Interviewer: A phenylalanine stands out on a loop near the start of the target chain, at a site it shares with helices and acidic side chains. The target is a DUF2442 domain-containing protein from Hoeflea, possibly just one domain of it.

The target sequence: MTDSFPLVDVISARPREGQVLSLTFSTGEIGEISLAKMIETGGPMVEPLRDPAVFAQVFVELGAPAWPHGFDLDAIALYIDMRDRGLLRKPAA

The starting nanobody: QVQLVESGGGLVQAGGSLRLSCAASGRTFSDYNMAWFRQAPGKEREFVAAVLWYGRTKYADSVKGRFTISRDNAKNTVFLQMNSLKPEDTAVYYCAAGYLFASSGSEGEFDYWGQGTQVTVSS

Predicted starting complex, target first:
Amino acid sequence: MTDSFPLVDVISARPREGQVLSLTFSTGEIGEISLAKMIETGGPMVEPLRDPAVFAQVFVELGAPAWPHGFDLDAIALYIDMRDRGLLRKPAA
Amino acid sequence: QVQLVESGGGLVQAGGSLRLSCAASGRTFSDYNMAWFRQAPGKEREFVAAVLWYGRTKYADSVKGRFTISRDNAKNTVFLQMNSLKPEDTAVYYCAAGYLFASSGSEGEFDYWGQGTQVTVSS
Repeated sequence: MTDSFPLVDVISARPREGQVLSLTFSTGEIGEISLAKMIETGGPMVEPLRDPAVFAQVFVELGAPAWPHGFDLDAIALYIDMRDRGLLRKPAA
Repeated sequence: QVQLVESGGGLVQAGGSLRLSCAASGRTFSDYNMAWFRQAPGKEREFVAAVLWYGRTKYADSVKGRFTISRDNAKNTVFLQMNSLKPEDTAVYYCAAGYLFASSGSEGEFDYWGQGTQVTVSS
């Protein structure tokens, strides 16, 4: 049962100050996640995100946050991490 | 801040099996996506397999059904079980570790690399 992962997509991804993304998932859940630690320690594909203007260019492609220089994130990884850390909520009615 | 050391390479006959190990040291292993790449002489390094921190696995088409990647977070170790080996699998195999949330399909998504271990498959 190691193949059982939530089938989720990111519907929207919006940049926030401090290298934070505000995410809406296909489940209707929303939350914010800081990418600061990843950006601080990451390599060549992540380094451009240190520029706030580049970070702000995030868009959703194929159900995941992506940037024009070719870096993209794993929607399932984001969802699991945020769920397990209590960062997700459902909007009121 | 992660050091990776591969082991388990060697000489094996075609049709045989080998199991590669990659021991990780440093910061929290469970936060990394782990992968194996390989490079044959005169060729570009190519993706072999990845296991993401939450357990999802990915394989190159050329190794599907023959190779299995796995990880043991308690031992900070990733493995590559290689079965039904062919001469074209001969290469230096590299362990790599990368971004927690990255899609993990290309070498540009990996920051840390081991020194490699030689696998030679004789006909």

Numbering runs sequentially along each chain, with no antibody scheme. How does the nanobody sit?

Designer: Every structure and binding effect here is a computed prediction, with no experimental measurement behind it. The binder's CDR2 loop lies against that phenylalanine, target F5, and the helix carrying I76, A77 and I80. Its CDR3 reaches target I33, L35, M38 and the stretch from F71 to D81. Each candidate is compared with the reference, the best design so far.

Interviewer: Take L100→S with A102→R, in CDR3. The leucine grazes target A77, and the alanine rests on target F71. What happens?

Designer: Computed binding stays about level, so the reference stands. The new side chains keep those same partners. Binder Y99 gains target K37, while binder Y54 and F101 stop resting against target D74 and A77, respectively. Gains and losses may cancel.

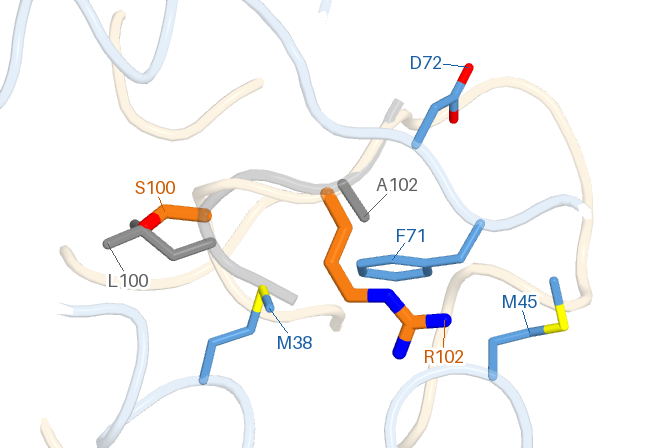
L100→S and A102→R near target M38, M45, F71 and D72, with old side chains gray, new ones orange and target residues blue. Throughout, dashed lines are the polar contacts of just the one model drawn; the discussion ignores those that don't recur across predictions.

Interviewer: Binder S103 touches target D72 and hydrogen-bonds to it. What about S103→A?

Designer: The candidate is expected to bind about as well, and is not kept. Alanine still touches D72 and makes a backbone-to-backbone hydrogen bond with it, so the serine hydroxyl seems dispensable.

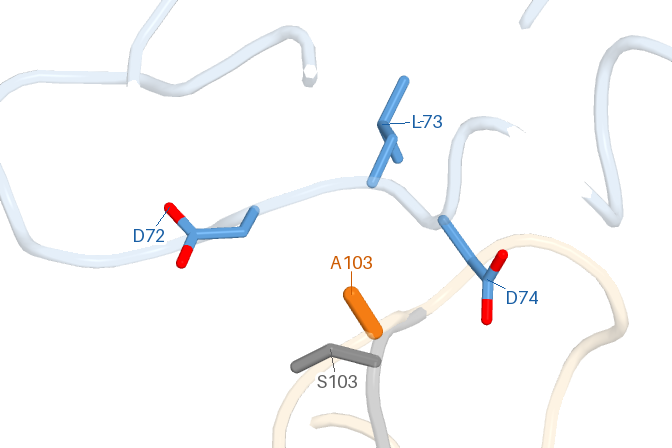
S103→A beside target D72, L73 and D74.

Interviewer: In CDR3, F101 lies among target I33, L35, A77, L78 and D81, its backbone bonded to that of D74. And F101→Y?

Designer: That substitution is predicted to stabilize the complex, and the candidate becomes the reference. The ring trades target A77 for M38, keeps its other contacts and adds hydrogen bonds to target D81 and R85. Tyrosine probably suits a greasy pocket with charged residues at its edge, where a hydroxyl finds partners.

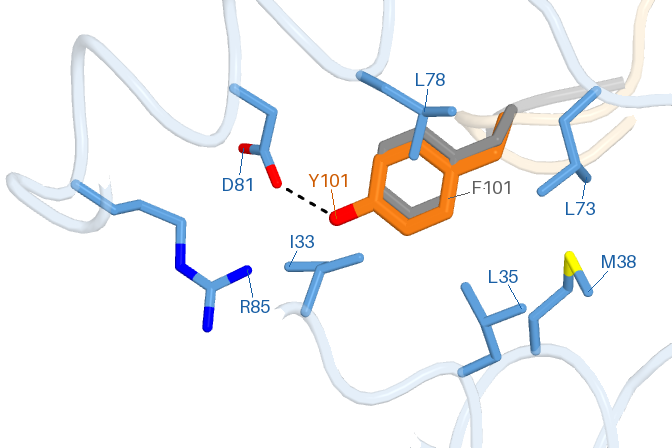
F101→Y among target I33, L35, M38, L78, D81 and R85.

Interviewer: In CDR2, Y54 contacts target F5, D74, I76, A77 and I80, and hydrogen-bonds to D74. What does Y54→H do?

Designer: Computed binding goes down sharply, and the binder can no longer be placed reliably. Histidine's smaller, more polar ring may cover this largely hydrophobic patch poorly.

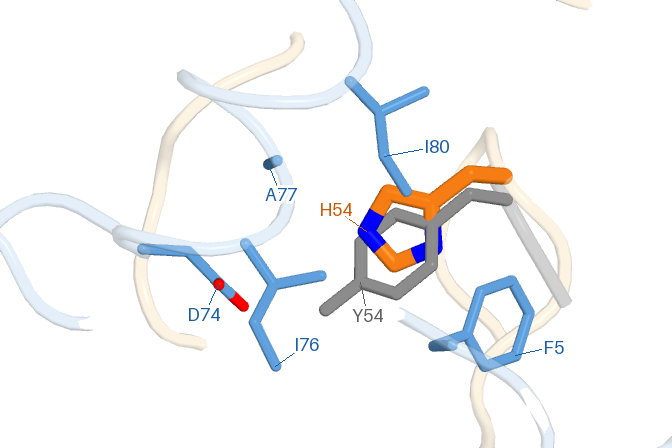
Y54→H with target F5, D74, I76, A77 and I80.

Interviewer: Y54→L puts a purely hydrophobic side chain at that same patch. How does it fare?

Designer: It is expected to be a much weaker binder, again with an uncertain placement. Hydrophobicity alone seems insufficient: leucine lacks tyrosine's reach, flat face and hydroxyl.

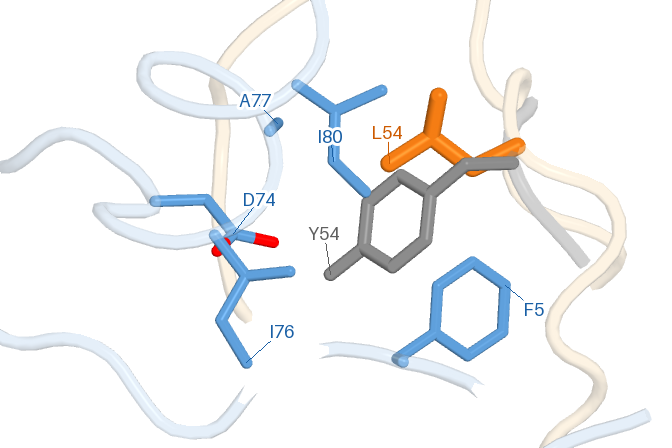
Y54→L with target F5, D74, I76, A77 and I80.

Interviewer: Suppose Y54→K comes with S103→H, replacing residues that hydrogen-bond to target D74 and D72, respectively.

Designer: The pair is predicted to destabilize the complex severely, and no dependable arrangement emerges. Losing the tyrosine is the natural suspect, but this candidate cannot separate the two substitutions.

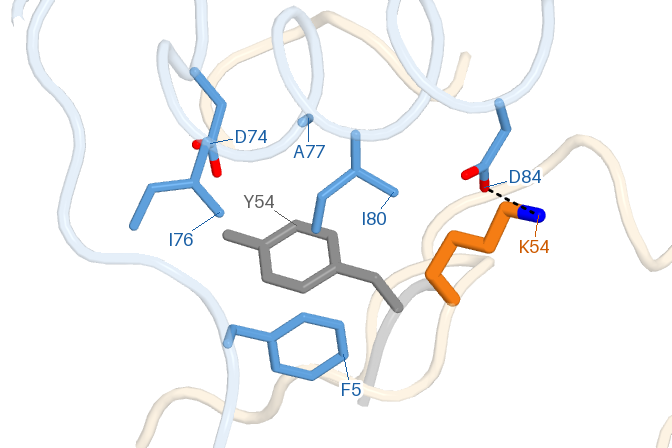
Y54→K near target F5, D74, I76, I80 and D84.

Interviewer: What if S103→H is paired with W53→H? The serine bonds to target D72, and the CDR2 tryptophan leans on target A77, I80 and D81.

Designer: Computed binding goes down. Binder H53 reaches only A77. Binder H103 keeps a hydrogen bond to D72, touches target D72 through D74 and bonds to the L73 backbone, while binder Y99 picks up target K37. I suspect the lost tryptophan surface outweighs those gains, though neither substitution is isolated.

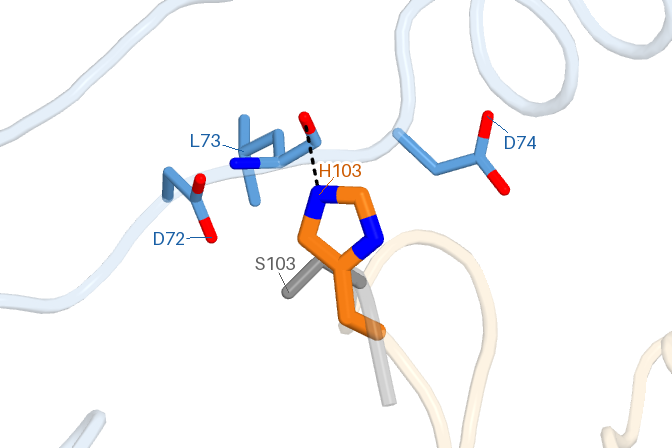
S103→H beside target D72, L73 and D74.

Interviewer: And W53→R alone, at that same contact with target A77, I80 and D81?

Designer: A far weaker binder is expected, with no trustworthy placement. Arginine could in principle pair with D81, but a flexible, charged chain is probably a poor replacement for a broad ring against this helix.

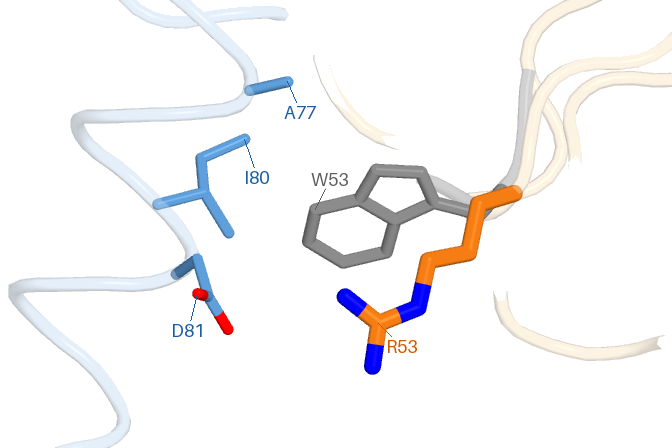
W53→R with target A77, I80 and D81.

Interviewer: Binder G55, in CDR2, only brushes target F5. What comes of G55→I?

Designer: It is predicted to destabilize the complex. Isoleucine just skims target M1 and D3, and binder Y99 gains target K37. The contacts don't explain the decline; perhaps the loop needs a backbone shape that glycine adopts more easily.

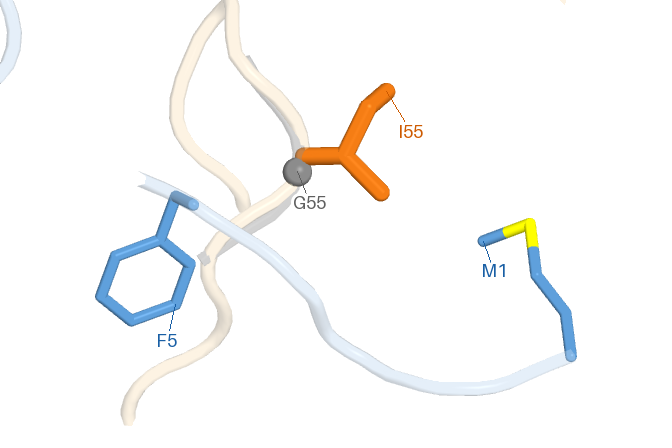
G55→I near target M1 and F5.

Interviewer: Binder Y101 sits among target I33, L35, M38 and L78, hydrogen-bonding to D81, R85 and the D74 backbone. What about Y101→R?

Designer: Computed binding goes down steeply, and the docking becomes unreliable. A positive charge probably fits badly among those hydrophobic side chains, with target R85 close by.

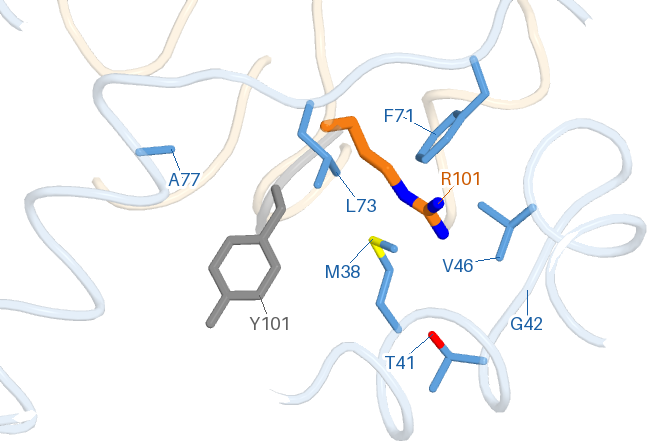
Y101→R with target M38, V46, F71, L73 and A77.

Interviewer: Consider Y54→N with R56→S. The tyrosine covers the patch from target F5 to I80, and the CDR2 arginine also lies against F5.

Designer: Together they are predicted to destabilize the complex greatly, leaving its geometry in doubt. Both shorten side chains that meet F5, which may uncover it, but their shares cannot be separated.

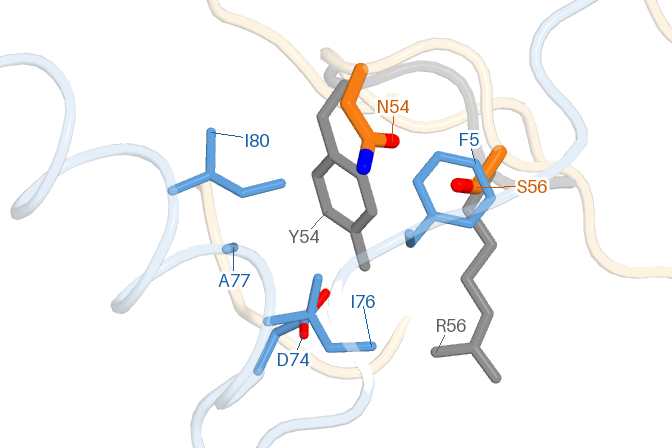
Y54→N and R56→S, laid onto the earlier design's pose, with target F5, D74, I76, A77 and I80.

Interviewer: Y101→W puts a larger ring in the pocket where tyrosine bonds to target D81 and R85. What is the prediction?

Designer: This candidate is expected to be a weaker binder. Tryptophan keeps the pocket contacts and the bonds to target D74 and D81, and even adds target S34, but the R85 bond disappears. Polar fit seems to matter more here than extra bulk.

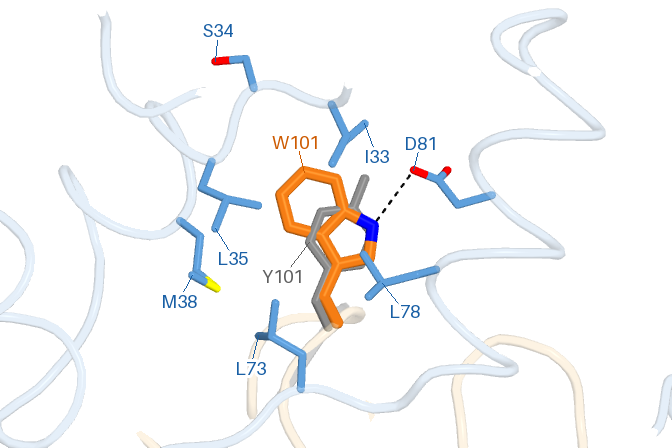
Y101→W among target I33, S34, L35, M38, L78 and D81.

Interviewer: How about R27→S with R56→G? Binder R27, in CDR1, has no lasting target contact, while R56 rests on target F5.

Designer: Computed binding goes down a long way, without a credible placement. Stripping the side chain that meets F5 is the likelier cause, though a contribution from R27→S cannot be excluded.

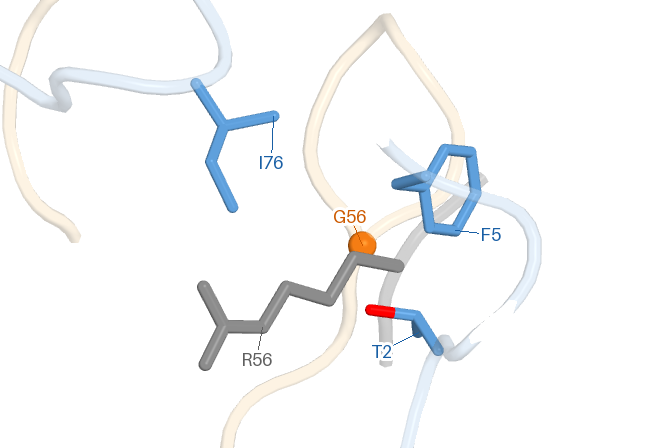
R56→G near target T2, F5 and I76.

Interviewer: Then what does R56→N do by itself at the F5 contact?

Designer: It is predicted to destabilize the complex, although asparagine still touches target F5, so contacts alone give no explanation. Arginine's length and positive charge may suit an aromatic ring better.

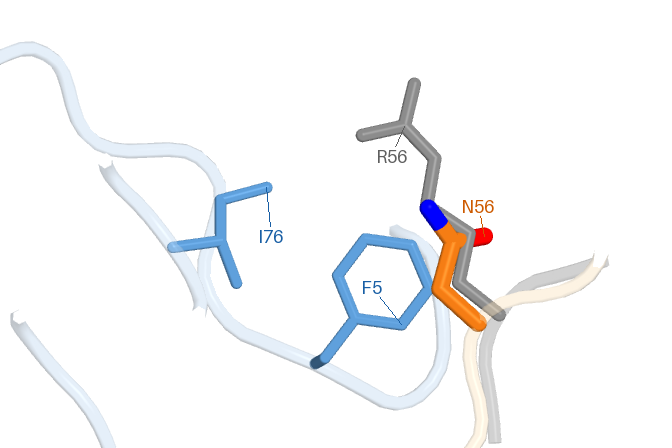
R56→N with target F5 and I76.

Interviewer: Take Y54→K on its own, where the tyrosine spans the hydrophobic patch and bonds to target D74.

Designer: Expect a much weaker binder, with no settled position on the target. Lysine alone therefore suffices for a large predicted loss. Its possible attraction to D74 apparently cannot replace what tyrosine offers.

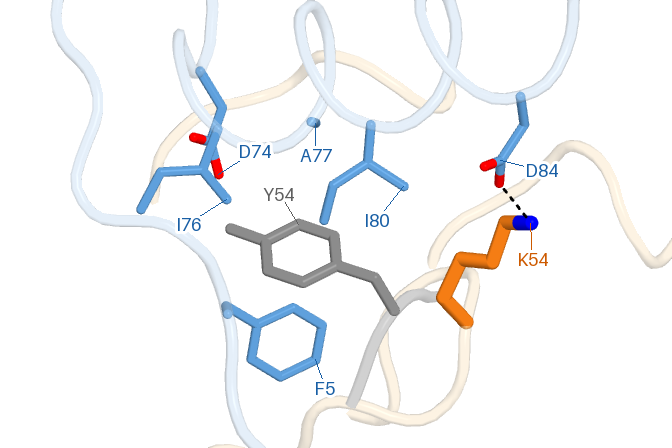
Y54→K near target F5, D74, I76, I80 and D84.

Interviewer: What about G55→A with Y101→P? The glycine grazes target F5; the tyrosine fills the pocket and bonds to the target's D74 backbone.

Designer: Computed binding goes down heavily, and the placement is unresolved. Proline has neither an aromatic ring nor a backbone NH, so it could spoil both packing and hydrogen bonding. The alanine may contribute too.

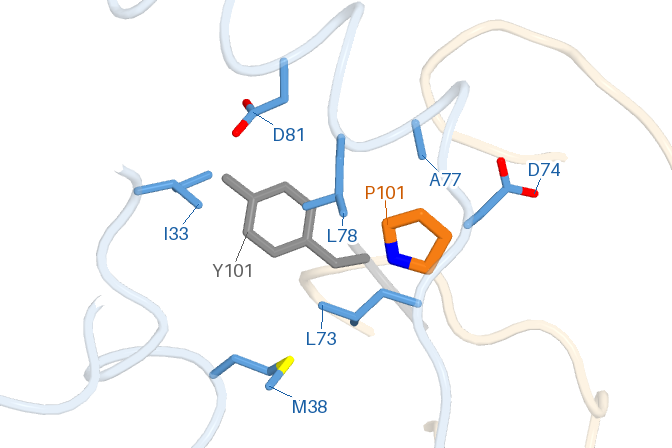
Y101→P among target I33, M38, D74, L78 and D81.

Interviewer: Binder L100 makes only glancing contact with target A77. How does L100→M compare?

Designer: It is predicted to stabilize the complex greatly, and this becomes the reference. Methionine settles against target D81, and binder S103 gains a hydrogen bond to the target's L73 backbone, although binder Y54 loses its contact and bond with target D74. A longer, unbranched chain may reach the helix more comfortably, but the contacts only partly explain so large a gain.

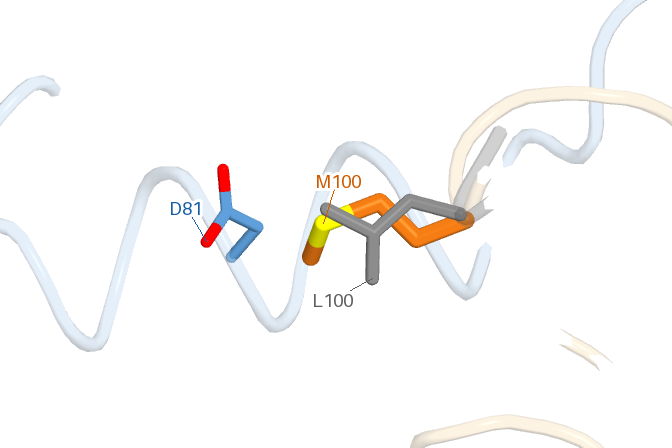
L100→M beside target D81.

Interviewer: Now A102→V with D111→G, both in CDR3. The alanine touches target F71; the aspartate bonds to target T41 and rests against G43.

Designer: The candidate is expected to be a stronger binder, so both substitutions carry forward. Valine touches target M38 as well as F71, while glycine just skims target T41 through G43. Binder Y54 recovers its contact and bond with D74, and Y101 its contact with M38, while S103 loses its packing and backbone bonds with target D72. Fuller hydrophobic packing may help, as may removing a negative charge near an acidic target; neither substitution can take the credit alone.

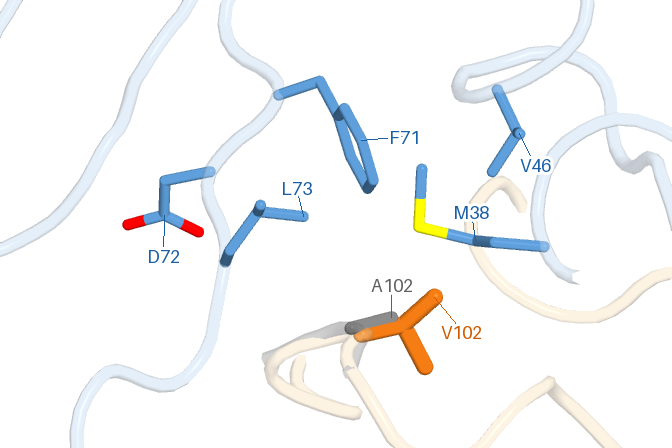
A102→V with target M38, V46, F71, D72 and L73.

Interviewer: Binder G108, in CDR3, shares a backbone hydrogen bond with target M45. What follows from G108→D?

Designer: Computed binding goes down, and the reference stays. The bond survives and aspartate adds contact with target P44, so the contacts don't account for it. Reduced backbone freedom or another negative charge could be responsible.

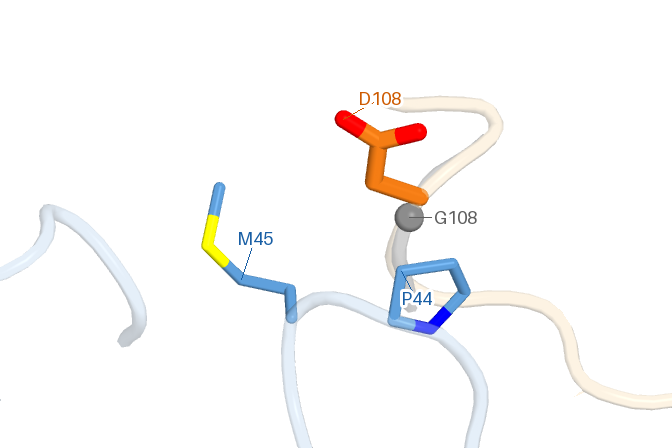
G108→D beside target P44 and M45.

Interviewer: Which design comes out best overall?

Designer: The one carrying L100→M, F101→Y, A102→V and D111→G. It is expected to be a much stronger binder than the starting nanobody, and its interface is modelled with confidence.

Its sequence: QVQLVESGGGLVQAGGSLRLSCAASGRTFSDYNMAWFRQAPGKEREFVAAVLWYGRTKYADSVKGRFTISRDNAKNTVFLQMNSLKPEDTAVYYCAAGYMYVSSGSEGEFGYWGQGTQVTVSS

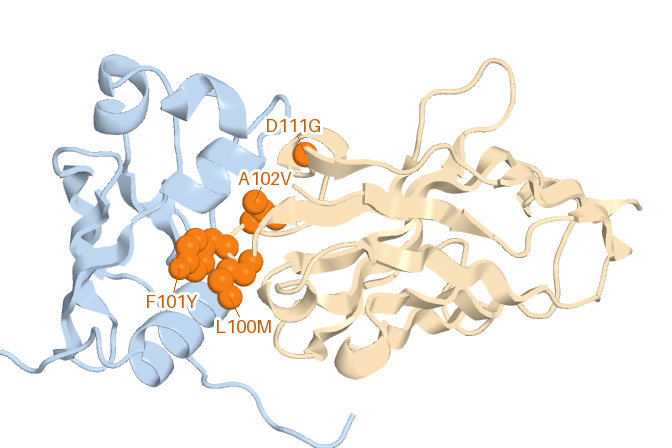
The whole final complex, with the target pale blue, the binder pale orange and side chains that differ from the start as orange spheres.

Interviewer: So what does this target want from a binder?

Designer: The predictions favor broad aromatics on the helix from target I76 to D81: tryptophan at binder position 53 and tyrosine at 54, which also reaches target F5 and D74. They favor keeping glycine at 55 and arginine at 56, against F5.

In CDR3 they favor tyrosine at 101, with its ring among target I33, L35, M38 and L78 and its hydroxyl available to D81 and R85. Beside it, they favor methionine at 100 against target D81 and, as a pair, valine at 102 against M38 and F71 with glycine at 111. Position 103 accepts serine or alanine.

The predictions argue against smaller or charged replacements for the aromatics at 53 and 54, arginine or tryptophan at 101, a shorter side chain at 56, and isoleucine at 55 or aspartate at 108 in place of glycine.